# A nanobody interface on an ABM domain-containing protein

The target was an ABM domain-containing protein. Its binding site spanned a helical face, a neighboring strand and the loop between them.

Target sequence: MAVLVHSEGADWNQELYQATFDRVIPDRSDPPAGLIAHFAGPVEQGGWQVVDVWESEEAFRRFMEEAVLPAAKDLGAPPFDSHLGEVRNSLIP

Starting nanobody sequence: QVQLQESGGGLVQAGGSLRLSCTTSGRGPVPFVISWFRQAPGEEREFVGAIEWGSGRTYYADSVKGRFTISRDNAKNTFYLQMNSLKTEDTAVYYCAAGGSAYPDTPEGMNYWGQGTQVTVSS

All structures and outcomes here were computed predictions, and none was measured in a laboratory. Numbering is sequential along each chain, without an antibody scheme. Residues belong to the binder unless marked as the target's. Each mutant was made from the running best, initially the starting design.

## CDR1 and the surface around target R61

The first mutant combined G28T, P31Q and F32M. G28 had grazed target H83, the P31 backbone had hydrogen-bonded to target R61, and F32 had nestled against target F60, M64, L69 and S82. This binder was predicted to underperform the running best, and it could not be placed reliably. Losing an aromatic ring from that largely hydrophobic patch was a plausible cause, though no mutation was isolated.

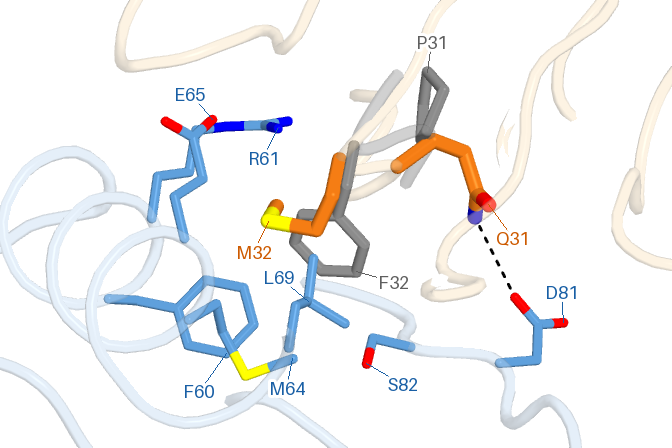
F32M and P31Q near target F60, R61, M64 and L69, with old side chains gray, new ones orange and target residues blue. Throughout, dashed lines are the polar contacts of just the one model drawn; the text counts only contacts that most of the models share.

W53R replaced a CDR2 tryptophan that lay against target R61. It lowered predicted binding and left the binder's placement uncertain. An indole can stack on arginine, whereas a second arginine probably repelled it.

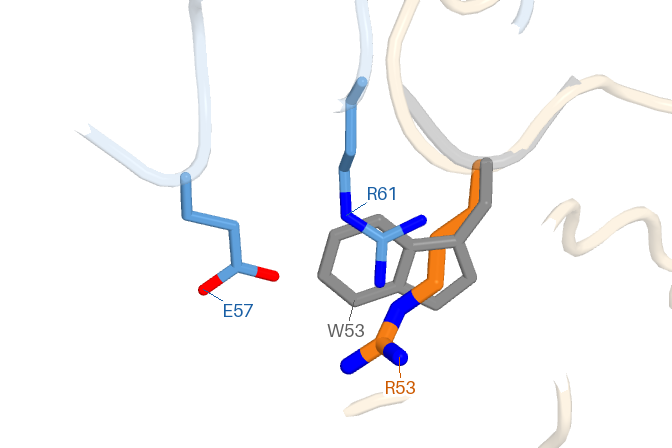
W53R laid onto the earlier design's pose, with target E57 and R61.

P31I changed the proline whose backbone bonded to target R61. The mutant was a stronger predicted binder and became the running best. The bond persisted, and V30 gained packing against target S82. Removing proline's constraint may have let the loop settle against the strand.

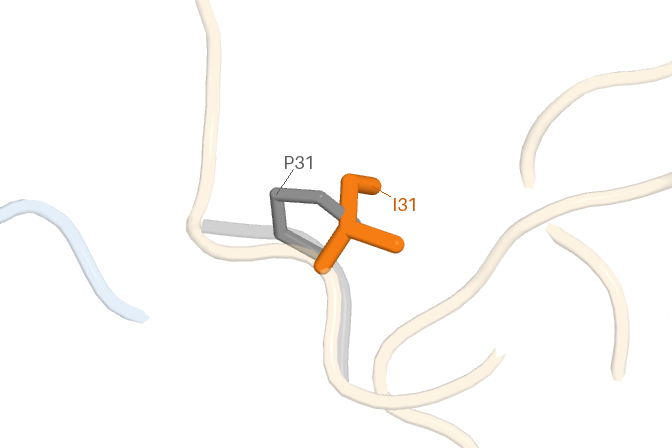
P31I, with no target residue close enough to draw.

## CDR2 and the flanking loops along the helical face

E52Q and G54D altered two neighbors of target E65: E52 had held a like charge near it, and the G54 backbone had bonded to it. The mutant roughly matched the running best in predicted binding and was not kept. Q52 rested against target E65 and S55 gained a hydrogen bond to it, while D54 met target R61 but also sat near target E65. One repulsion may simply have replaced another.

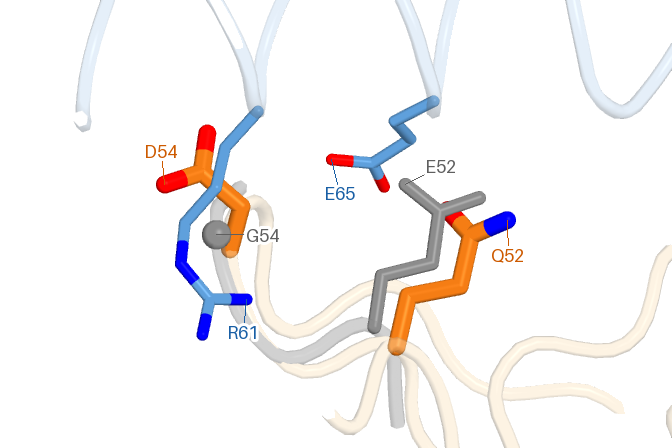
G54D and E52Q with target R61 and E65.

P29N, I31E and Y103Q came together. P29 had touched target D81 and H83, and I31 had bonded to target R61. Y103 had lain against target K73 and G76, bonding to the backbone of target A72 and A77. The mutations lowered predicted binding. Several hydrogen bonds appeared, including N29 to target H83, but E31 approached the like-charged target D81, Q103 kept only glancing contact, and W53 left target R61. These costs apparently outweighed the new bonds.

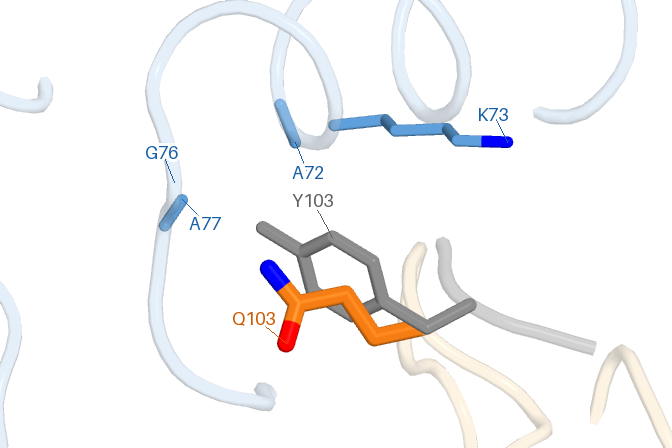
Y103Q with target A72, K73, G76 and A77.

S55D and A102F replaced a serine whose backbone bonded to target E65 and an alanine tucked against target L69, A72 and K73. The mutant was a weaker predicted binder. D55 held no steady contact, and F102 reached only target L69. Charge repulsion at 55 or excess bulk at 102 could have been responsible.

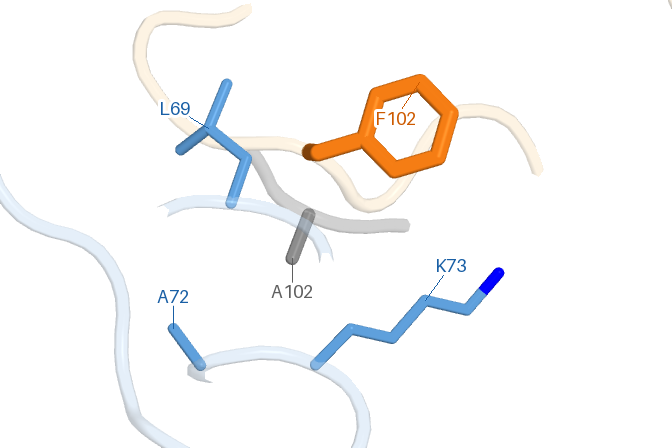
A102F with target L69, A72 and K73.

Y103E alone removed the tyrosine that lay on target K73 and G76 and bonded to the nearby target backbone. This binder was predicted to fall far short of the running best, and no dependable pose emerged. A possible charge pair with target K73 seemed a poor substitute for the ring and its hydroxyl.

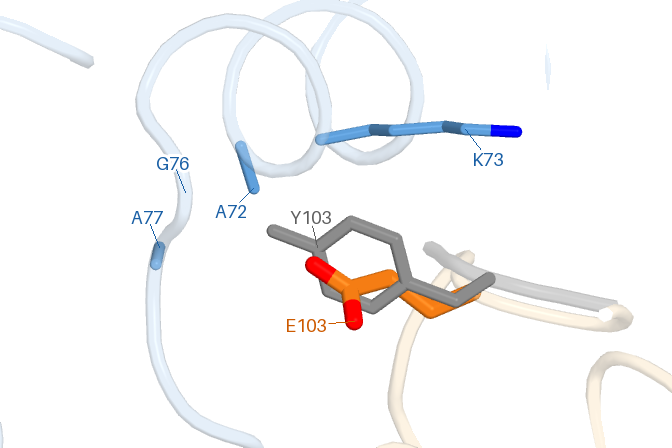
Y103E with target A72, K73, G76 and A77.

G28Q and G54K added side chains where glycines had brushed target H83 and bonded to target E65, respectively. The pair sharply lowered predicted binding. Either loop might have needed glycine's compactness or flexibility, but without a reliable placement the cause stayed unclear.

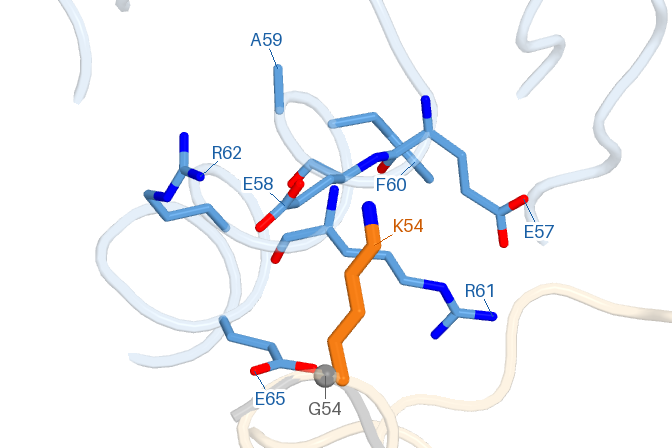
G54K laid onto the earlier design's pose, near target E58, R61, R62 and E65.

## CDR3 near target D81 and CDR2 near target E65

G100T and G109L replaced CDR3 glycines, the first skimming target L69 and the second lacking a steady partner. The mutant was a stronger predicted binder, and both mutations were carried forward. T100 hydrogen-bonded to target D81, L109 had no steady contact, and A102 lost target A72. The new bond or a stiffer loop may have helped.

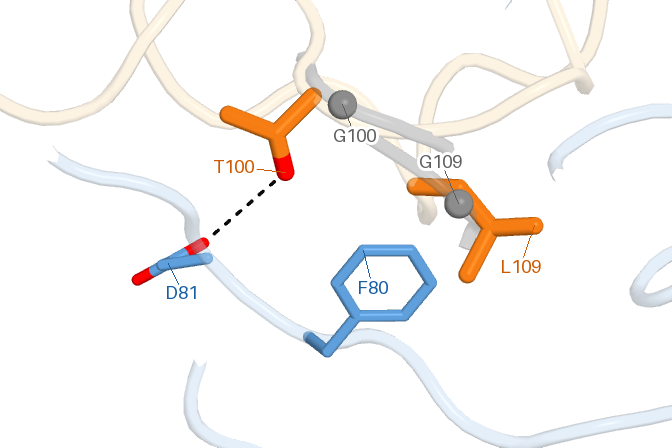
G100T and G109L with target F80 and D81.

E52D and G54K changed the acid near target E65 and the glycine bonded to it. This binder underperformed the running best in the prediction, although K54 formed a salt bridge with target E58 and touched target R61 and E65. D52 retained the like-charge pairing, but the contacts did not explain the decline.

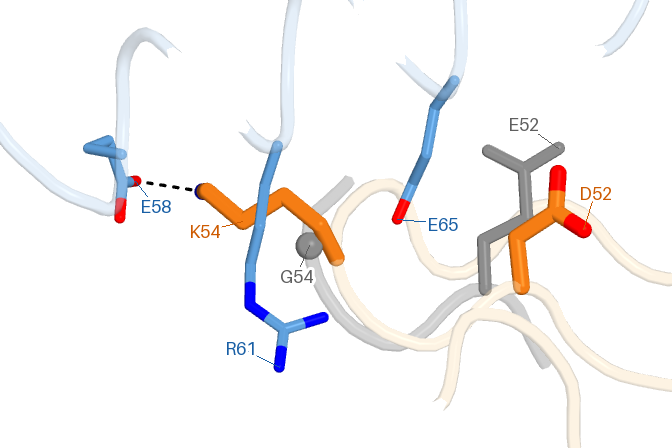
G54K and E52D with target E58, R61 and E65.

S101T and N111R replaced residues that had only grazed target L69 and D81, respectively. They raised predicted binding and joined the running best. T101 packed against target P79, and R111 formed a salt bridge with target D81. The added methyl probably suited the proline ring, while the long cationic side chain could reach the acid.

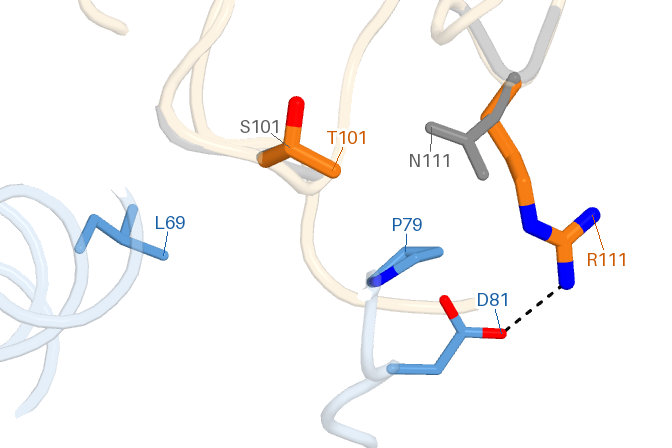
S101T and N111R with target L69, P79 and D81.

M110Y changed a methionine with no lasting target contact. The mutant was a weaker predicted binder. Y110 found no partner either, while F32 gained contact with target R61, so the contacts offered no explanation.

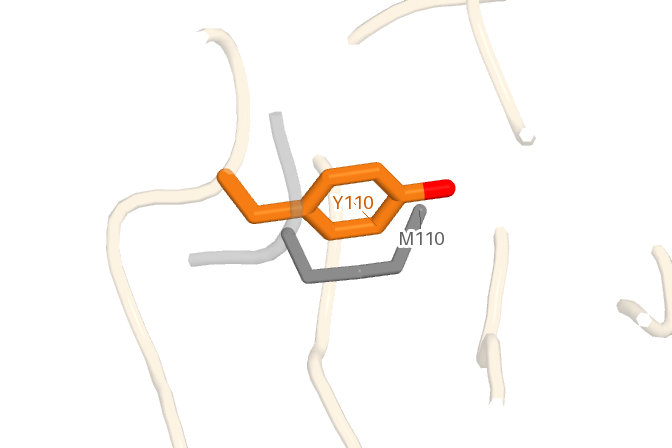
M110Y, with no target residue near enough to draw.

E52Q and G54D returned, now with R57K. E52 and G54 still faced target E65, while R57 had no steady partner. This binder was predicted to outperform the running best and replaced it. Again Q52 and S55 engaged target E65, and D54 leaned on target R61 while close to that same acid. K57 made no steady contact. Because the background had also changed since the pair's earlier tie, R57K could not be credited alone.

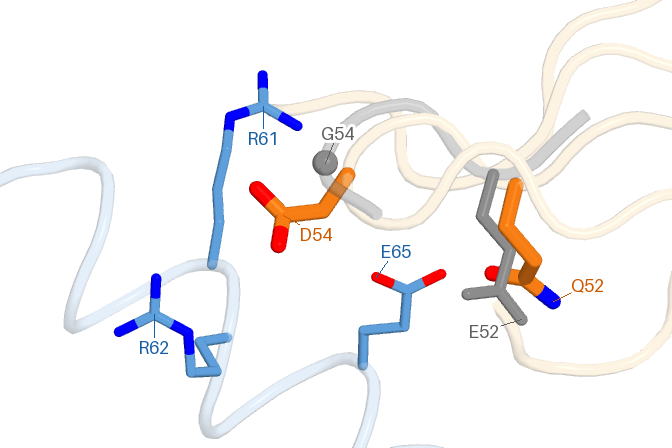
G54D and E52Q with target R61, R62 and E65.

M110Y was repeated on this new background, where M110 still lacked a target partner. It again lowered predicted binding. Y110 remained unengaged, although D54 gained a salt bridge with target R61 and T100 bonded to target D81. The repeated loss suggested an indirect role for methionine, perhaps in shaping CDR3.

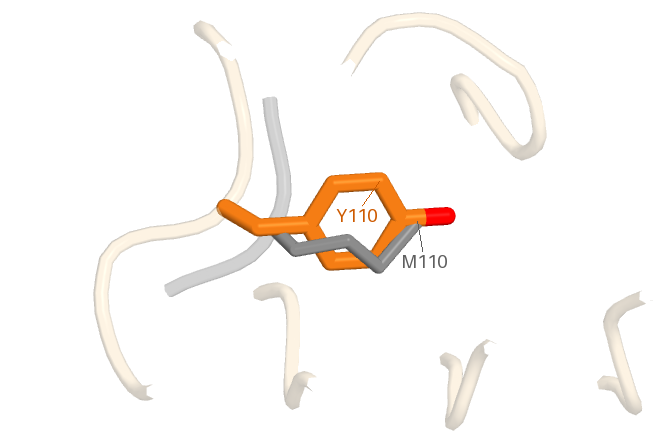
M110Y, with no target residue within drawing range.

## Contacts across the helices and strand

S55Y and Y103D replaced a serine hydrogen-bonded to target E65 and a tyrosine that now lay along target K73 and bonded to its backbone. The mutant was a weaker predicted binder. D103 formed a salt bridge with target K73, but Y55 only skimmed target R62 and E65, and F32, Q52 and A102 each lost packing. The charge pair apparently could not repay those losses.

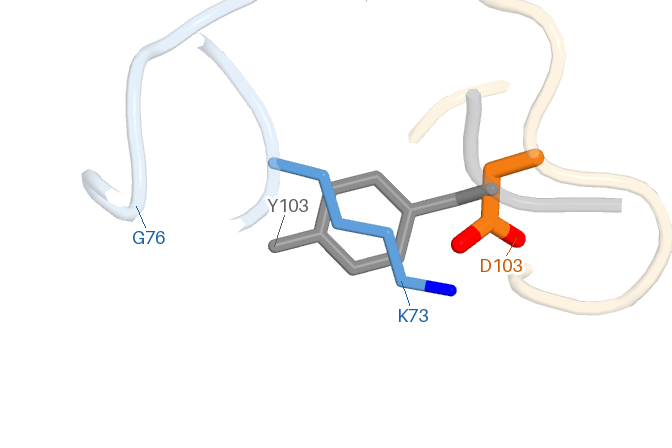
Y103D with target K73 and G76.

T100G and R111N restored two starting residues. T100 had lightly touched target L69, P79, F80 and D81, while R111 had paired with target D81. This binder was predicted to trail the running best by a wide margin. Both replacements made only faint contact, and T101 left target P79. The lost salt bridge and a looser loop were likely contributors.

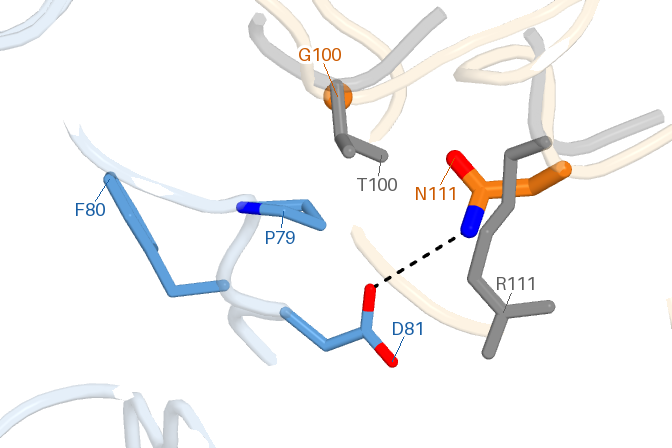
T100G and R111N with target P79, F80 and D81.

P29T and F32V changed the proline against target D81 and H83 and the ring against target F60, R61, M64 and L69. They greatly lowered predicted binding. T29 kept only target H83, and V32 only target L69. Valine was probably too short to span the patch, though losing proline may also have mattered.

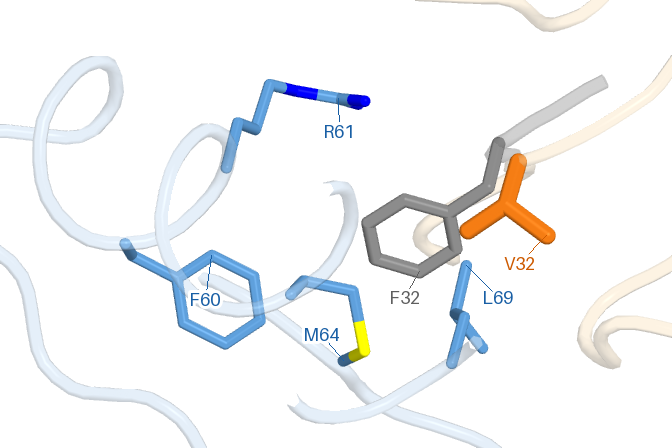
F32V with target F60, R61, M64 and L69.

## The whole interface

The best design carried P31I, E52Q, G54D, R57K, G100T, S101T, G109L and N111R. Its interface was modelled confidently, and it was predicted to bind far better than the start.

Final sequence: QVQLQESGGGLVQAGGSLRLSCTTSGRGPVIFVISWFRQAPGEEREFVGAIQWDSGKTYYADSVKGRFTISRDNAKNTFYLQMNSLKTEDTAVYYCAAGTTAYPDTPELMRYWGQGTQVTVSS

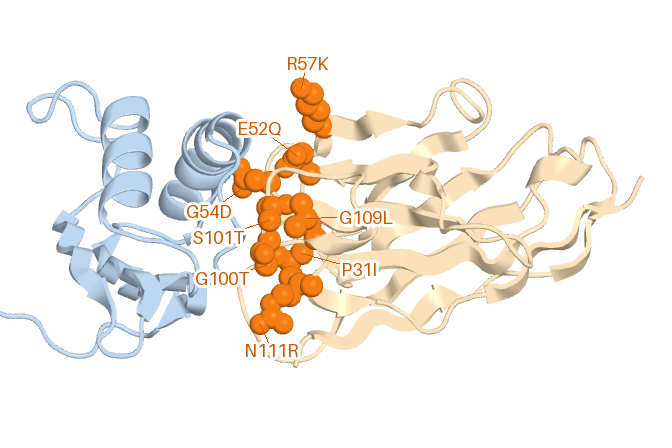
The final complex, with the target pale blue, the binder pale orange and side chains that differ from the start as orange spheres.

The predictions favored aromatic residues along the helical face: F32 on target F60, M64 and L69, W53 on target R61, and Y103 on target K73, with a small A102 alongside. In CDR1, they preferred isoleucine to proline at 31, while P29 packed against the strand and the V30 backbone paired with target S82.

Around target P79 and D81, they favored threonines at 100 and 101, a leucine at 109 that touched target P79 in the final model, and a cationic R111 for the acid. Near target E65, the favored arrangement was neutral, polar Q52 and S55, with D54 against target R61. These preferences came from grouped mutations, so individual shares remained uncertain.

The predictions argued against trading aromatic contacts for charges and against tyrosine at 110. Mutants with lysine at 54, larger residues at 28 or 102, or an acid at 31 or 55 also fared worse, though always alongside other mutations.